Redesigning a minibinder for a DUF6869 protein

The target was a DUF6869 domain-containing protein. Its binding site was mostly helical, mixing aromatic side chains with acidic and basic ones, and took in some neighboring loops.

Target sequence: MRTAHKVGRTFAETDVNEARYADGMFPEELNTLAQDWIRYQVAAKGSSEREETWYAVQMAFDLVDGEPDTLWGLILAVLARDRSNTIMENLSAGPMEDLLVKHGPLFIENVERQAKADPTFARMLGGVWKNRMNDDIWERMCKVRDRRGWDGLPG

Starting minibinder, 92 residues: MRRFRFKSKEERRREKSEFLEKKFEEDQKDLAEDIEEGIKKGFKDEEEFEELKAQLKHQIAKMERLFDPDDEEPEALIELKKLYKLLDKLKR

In silico complex, binder last:
């Protein structure tokens, strides 16, 4: 499998759908998606880079509903590549929060294991809001998160 | 190549705005309903009021991070304007 630099641009809508398998996205495609998701968050508003990488944000939204295992992988890939405050804030208040709200029971054990294994992941959880999350899932998430460094408000 | 263009910049901007509006309308529907009910019938206690207000502020921030200046078409701002109006109703 060969990935060109333009794959993310020419690739946005059609190739994502075609790349899906029973358990999700190919690893190289997941890493490209994570890179482009990060690029969107840090690109200047109105810039061509922001336009070029919008597809990654749109895909993250689509994955919440249709492919939550892939979204979990995306979250890990993002955090592995960029541990800045900006990315942790946007990752926590976006995909991580959405995953727990929609699929909390299916992922809470993964969250607990990852927070135990990676202190930065535990810190990222500090930006997650309850919203409509199941009470039991919220309580378990709060037990493993690290709120140090977060202000009184998420993000 | 000149006779054929995939999508104009304006078309892509509009599609992005429409996606965001649809997504946020879906995501905030239940929150908006809970807040409207609380306004109409009263909130259970001060803790519930403060929590729903904080959730509303959080949702607004999520939308503001994703919109660009060039995405401010009328439809693209509808859901954000609704959230601001709702926040105003919670002033004490």
């Amino acid at each position: 499998m060969r990935t060109a630099h333009k794959v993310g641009r020419t690739f946005a809508e059609t190739d994502v759908n075609e790349a899906r398998y029973a358990d999700g996205m190919f690893p190289e495609e997941l890493n490209t998606l994570a890179q482009d998701w990060i690029r969107y968050q840090v690109a200047a508003k109105g810039s061509s880079e922001r336009e070029e990488t919008w597809y990654a944000v749109q895909m993250a939204f689509d994955l919440v509903d249709g492919e939550p295992d892939t979204l979990w992988g995306l979250i890990l890939a993002v955090l592995a590549r960029d541990r800045s405050n900006t990315i942790m804030e946007n990752l926590s208040a976006g995909p991580m929060e959405d995953l727990l709200v929609k699929h909390g029971p299916l992922f809470i054990e993964n969250v607990e294991r990852q927070a135990k294994a990676d202190p930065t992941f535990a810190r990222m959880l500090g930006g997650v809001w309850k919203n409509r999350m199941n009470d039991d899932i919220w309580e378990r998430m709060c037990k493993v998160r690290d709120r140090r460094g977060w202000d009184g408000l998420p993000g | 190549m000149r006779r054929f263009r995939f999508k104009s910049k304006e078309e892509r901007r509009r599609e992005k705005s429409e996606f965001l509006e649809k997504k946020f309308e879906e995501d905030q529907k239940d929150l908006a309903e809970d807040i409207e009910e609380g306004i109409k019938k009263g909130f259970k206690d001060e803790e519930e009021f403060e929590e729903l207000k904080a959730q509303l502020k959080h949702q607004i921030a999520k939308m503001e991070r994703l919109f660009d200046p060039d995405d401010e078409e009328p439809e693209a701002l509808i859901e954000l304007k609704k959230l601001y109006k709702l926040l105003d109703k919670l002033k004490r």

The binder's first helix lay across the target's Trp54 and Phe61 and reached Arg132. Its second helix ran past the target's Trp129, Glu97 and Asp98, ending in a loop beside Lys45 and Arg50. Each round made one or two swaps in the parent, the best design so far. All structures and changes in binding came from computer prediction, not lab measurement.

In round one, the binder carrying Arg2 to Asn was predicted to match the parent in binding the target. Neither side chain made steady contact from this loop at the start of the chain, and the swap was not kept.

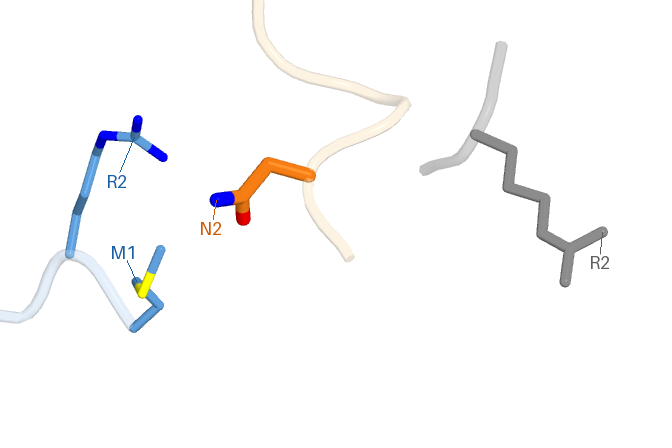
Arg2 to Asn near the target's Met1 and Arg2, with the old binder laid onto the new pose; old side chains are gray, new ones orange and target residues blue. Here and below, any dashes link polar atoms that lie close in one sampled model; the description keeps to bonds found in a majority of the models.

Round two tried Phe19 to Asp, and predicted engagement fell far below the parent's. From the first helix, Phe19 had packed against the target's Trp54, Gln58 and Phe61. With Asp, the binder could not be placed confidently, probably because a small, charged group is a poor partner for aromatic rings. Phe19 stayed.

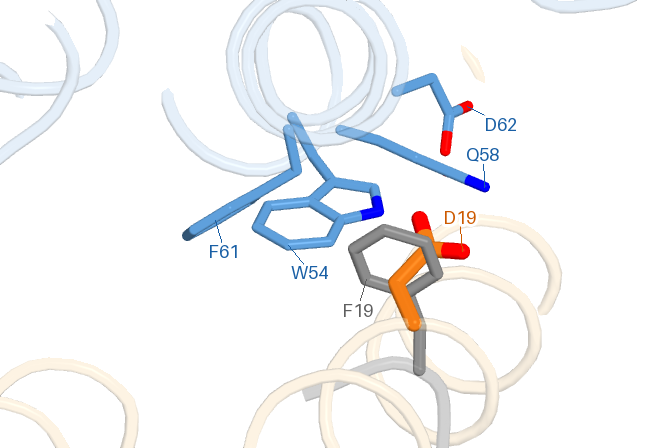
Phe19 to Asp, laid onto the earlier pose, with the target's Trp54, Gln58, Phe61 and Asp62.

Phe19 to Ile, in round three, left predicted binding about unchanged. Ile covered the same target residues while a few contacts shifted elsewhere, suggesting that the position needed hydrophobic bulk more than a ring. The parent stood.

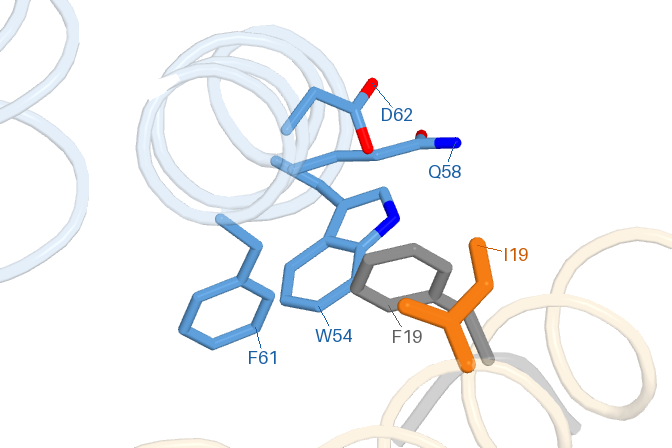
Phe19 to Ile with the target's Trp54, Gln58, Phe61 and Asp62.

Round four's Arg65 to Thr yielded a binder predicted to grip far less firmly than the parent. At the end of the second helix, Arg65 had hydrogen bonded to the target's Asn90 and, through its backbone, to Lys45 and Arg50. The variant had no reliable pose and was dropped. Short, branched Thr may have lacked the reach, and it also suits helices poorly.

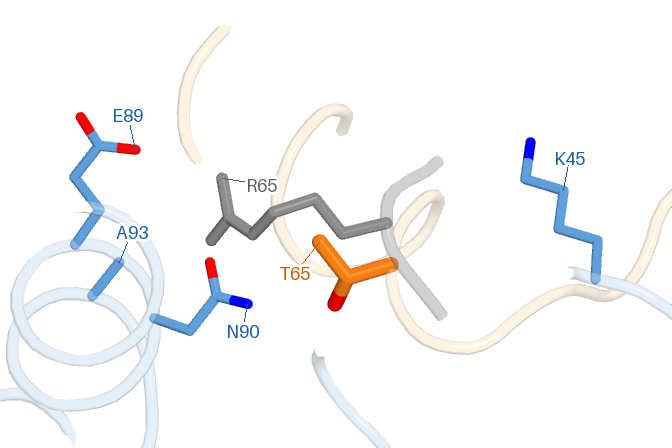
Arg65 to Thr with the target's Lys45, Glu89, Asn90 and Ala93.

In round five, the binder with Ala54 to Leu and Arg65 to Met was predicted to underperform the parent. In the second helix, Leu rested on the target's Trp129 as Ala had. Met kept the backbone bonds but only packed against the target's Asn90, losing that hydrogen bond. This round alone could not apportion the blame, and neither swap was kept.

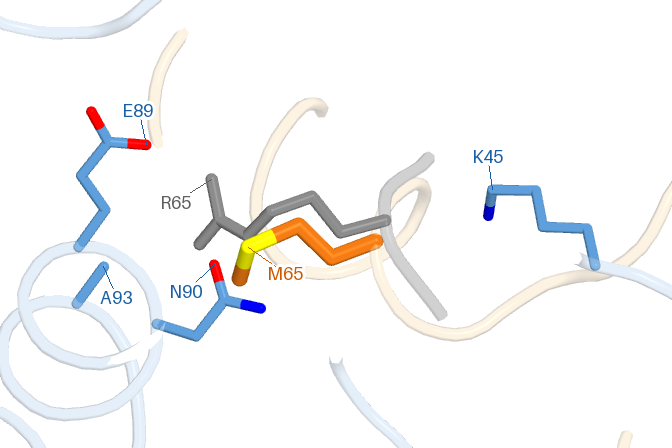
Arg65 to Met with the target's Lys45, Glu89, Asn90 and Ala93.

Round six tried Asp30 to Phe, with modelled engagement comparable to the parent's. This first-helix position traded a salt bridge with the target's Arg132 for packing against it, and the binder's Asp34 lost its own bridge to that residue. Aromatic rings can sit well against arginine, which may have compensated. Asp30 stayed.

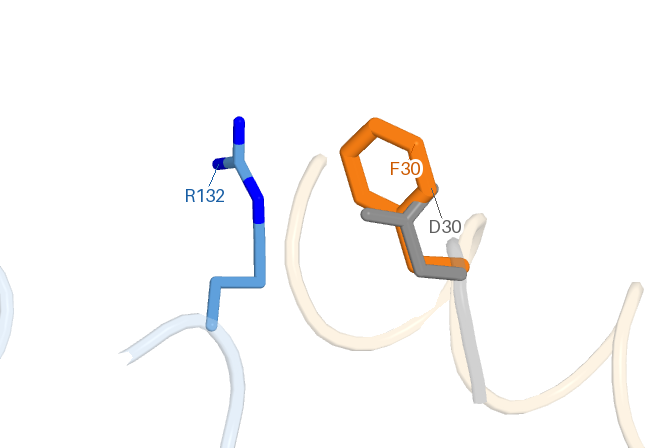
Asp30 to Phe by the target's Arg132, with the old binder laid onto the new pose.

Arg65 to Met alone, in round seven, was a predicted step back from the parent. Packing again replaced the hydrogen bond to the target's Asn90, and this time the backbone bond to Lys45 went too. Met was therefore enough to account for round five's decline. With Thr faring worse still, the position seemed to want both length and a polar tip, so Arg65 remained.

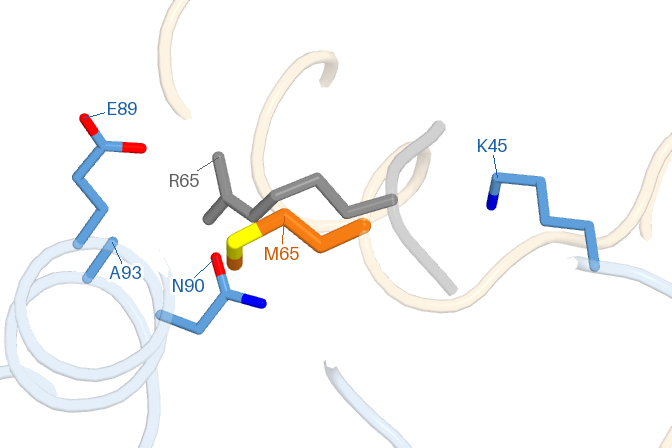
Arg65 to Met alone, with the target's Lys45, Glu89, Asn90 and Ala93.

Round eight paired Arg12 to Pro with Glu64 to Arg, giving a much weaker predicted grip. The binder shifted, and position 12 lost its salt bridge to the target's Glu51, while position 64 kept its backbone bond to Lys45. Proline may have disturbed the first helix, or the new positive charge may have sat badly near the target's Lys45. The causes could not be separated, and both swaps were discarded.

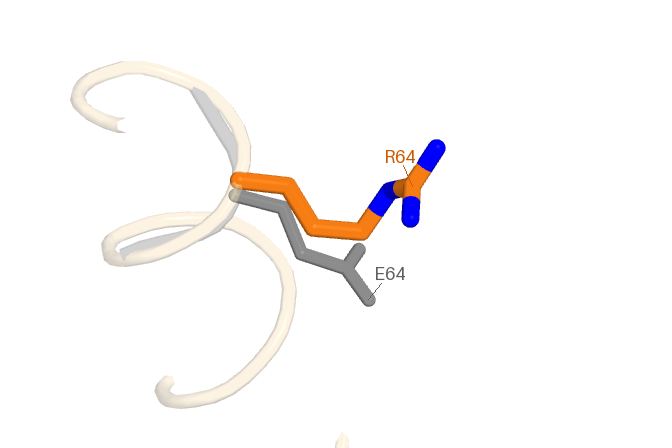
Glu64 to Arg, with no target residue close enough to draw.

In round nine, the binder carrying Lys23 to Phe and Pro69 to Gln was expected to bind less well than the parent. Phe packed on the target's Phe61 as Lys had, but Gln only grazed Lys45, where the loop's proline had rested. The pose moved, costing the binder's Lys16 its hydrogen bond to the target's Tyr40 and Leu20 its contact with Trp54. Either swap could have been responsible, and neither was kept.

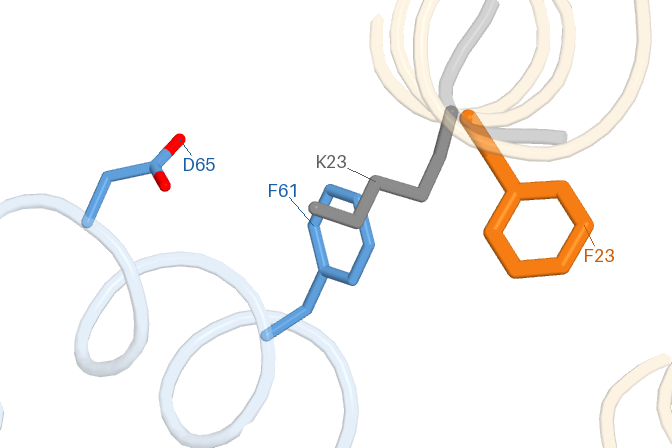
Lys23 to Phe with the target's Phe61 and Asp65.

Round ten combined Phe19 to Gln with Ala54 to Met, and predicted engagement dropped sharply. These positions had faced the target's Trp54 and Trp129, respectively, but no dependable pose remained. A polar residue at 19 was the likelier culprit, given the results with Asp and Ile, although Met54 was never tested alone. The parent stood.

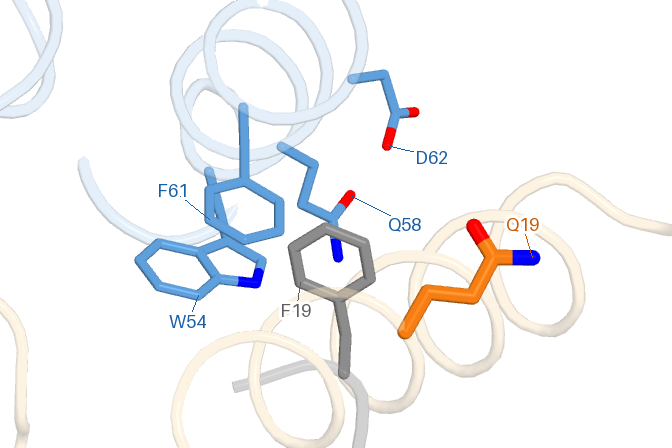
Phe19 to Gln with the target's Trp54, Gln58, Phe61 and Asp62.

His58 to Met, in round eleven, was a large predicted regression. From the second helix, His58 had packed against the target's Ala93, Glu97 and Trp129 and hydrogen bonded to the last two. Met left the binder's placement uncertain, plausibly because it offers neither a flat ring nor comparable hydrogen bonding. His58 stayed.

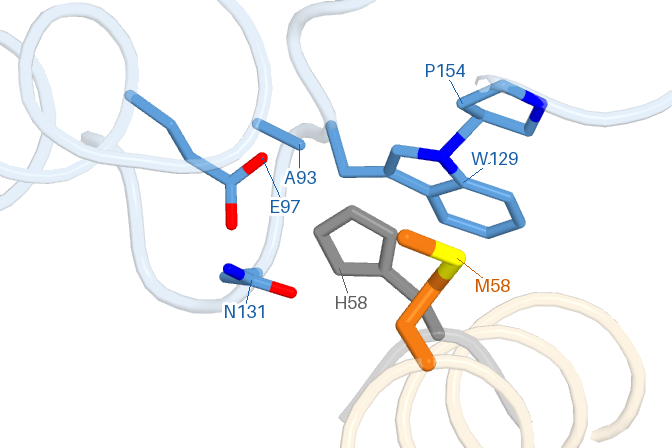
His58 to Met, laid onto the earlier pose, with the target's Ala93, Glu97, Trp129, Asn131 and Pro154.

Round twelve's Lys62 to Arg and Phe67 to Asp yielded a binder predicted to grip more firmly than the parent. In the second helix, Arg kept Lys's salt bridges to the target's Glu97 and Asp98, while its broader tip helped it pack on Ala93 and Gly94 and hydrogen bond to Ala93's backbone. In the loop, Asp kept the backbone bond to the target's Lys45, added another to Arg50 and formed a salt bridge with Lys45.

Elsewhere, the binder's Lys23 gained salt bridges to the target's Asp62 and Asp65. Both swaps suited the local charges, but neither could be credited alone. This design became the parent.

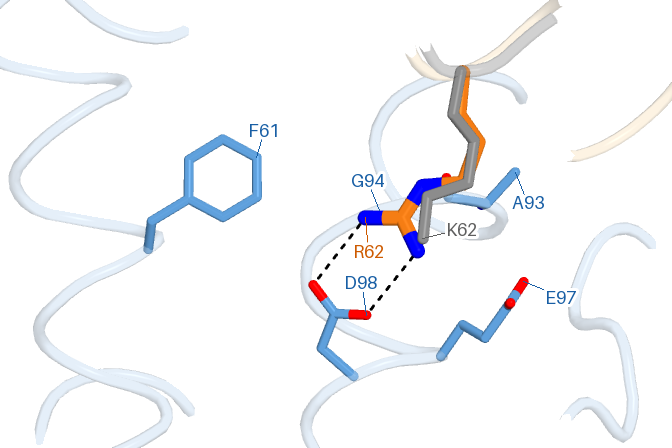
Lys62 to Arg with the target's Phe61, Ala93, Gly94, Glu97 and Asp98.

In round thirteen, the binder carrying Asp27 to Thr was predicted to outperform that new parent. Asp27, in the first helix, had made a hydrogen bond to the target's Asn131 and a salt bridge to Arg132, whereas Thr made no lasting contact. Arg132 also lost the binder's Glu26, but engaged Asp30 more fully and regained Asp34. Removing a competing acid may have let it settle better, though the contacts did not clearly explain the gain. Thr27 was carried forward.

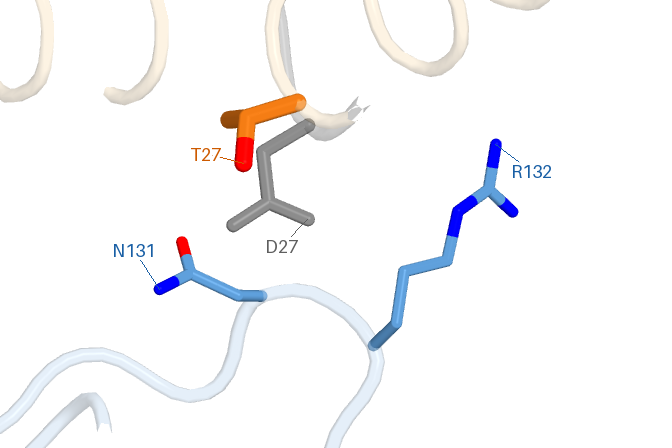
Asp27 to Thr with the target's Asn131 and Arg132.

Round fourteen tried Arg5 to Leu, and computed engagement was comparable to the parent's. Neither residue held on to the target from the binder's opening loop, so Arg5 stayed.

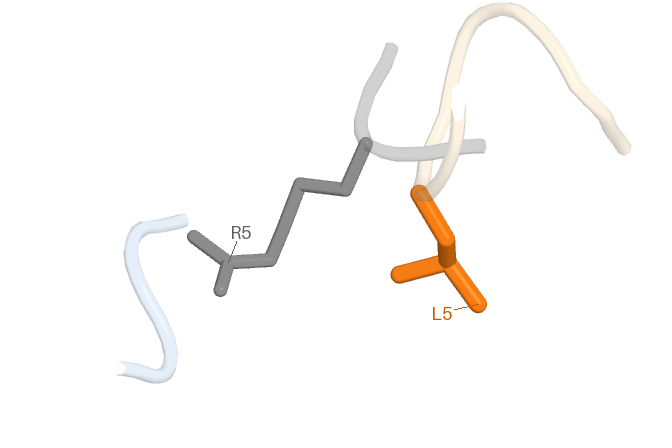
Arg5 to Leu, with no target residue close enough to draw.

Glu26 to Pro with Ile35 to Val, in round fifteen, brought no real predicted change. Neither first-helix position touched the target steadily before or after, though the binder's Leu20 lost contact with the target's Phe61. Even proline seemed tolerated here, but the pair was not kept.

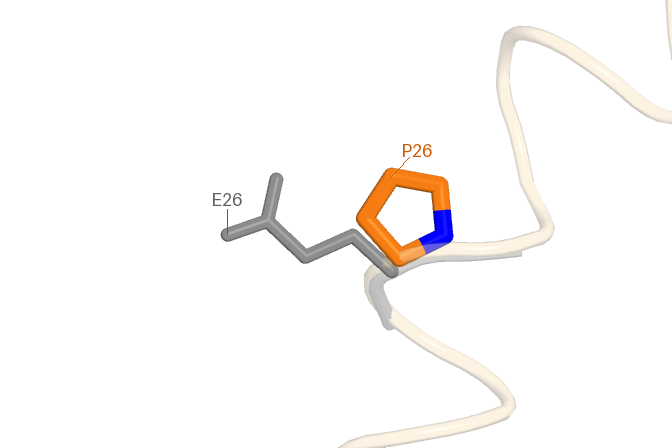
Glu26 to Pro, with no target residue close enough to draw.

Round sixteen revisited Asp30 to Phe, giving a binder expected to grip about as firmly as the parent. Phe kept the packing on the target's Arg132 but gave up the salt bridge and backbone hydrogen bond. As before, a ring seemed an adequate substitute for the charge, and the parent stood.

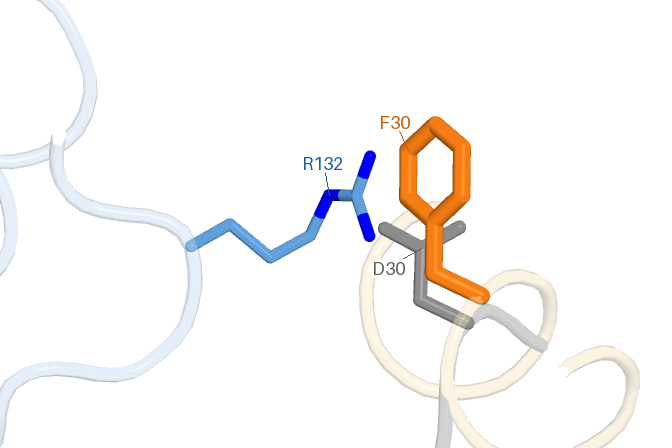
Asp30 to Phe with the target's Arg132.

The best design was therefore round thirteen's, carrying Asp27 to Thr, Lys62 to Arg and Phe67 to Asp. Its interface was modelled with confidence, and its predicted binding was far better than the starting design's.

Final sequence: MRRFRFKSKEERRREKSEFLEKKFEETQKDLAEDIEEGIKKGFKDEEEFEELKAQLKHQIARMERLDDPDDEEPEALIELKKLYKLLDKLKR

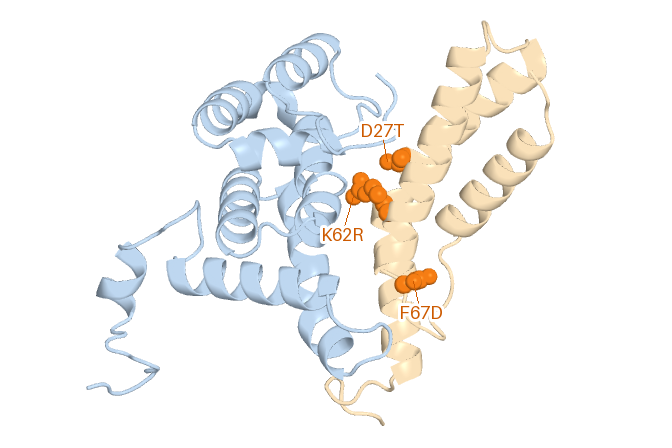
The final complex, with the target in pale blue, the binder in pale orange and side chains that differ from the start as orange spheres.

Overall, the predictions favored a binder with a sizeable hydrophobic residue at 19, Phe or Ile, against the target's Trp54 and Phe61. They favored His58 for packing and hydrogen bonding at the target's Glu97 and Trp129, and the long, polar Arg65 reaching its Asn90. Matching charges were favored as a pair, with the binder's Arg62 facing the target's Glu97 and Asp98, and its Asp67 facing Lys45. Near the target's Arg132, neutral Thr was preferred to Asp at binder position 27, while position 30 accepted Asp or Phe.

The predictions argued against charged or polar residues at 19, Met at 58, and Thr or Met at 65. They also disfavored Pro12 with Arg64, and Phe23 with Gln69, though only as pairs. Swaps at 2, 5, 26 and 35, which lacked steady target contacts when tested, offered no predicted gain.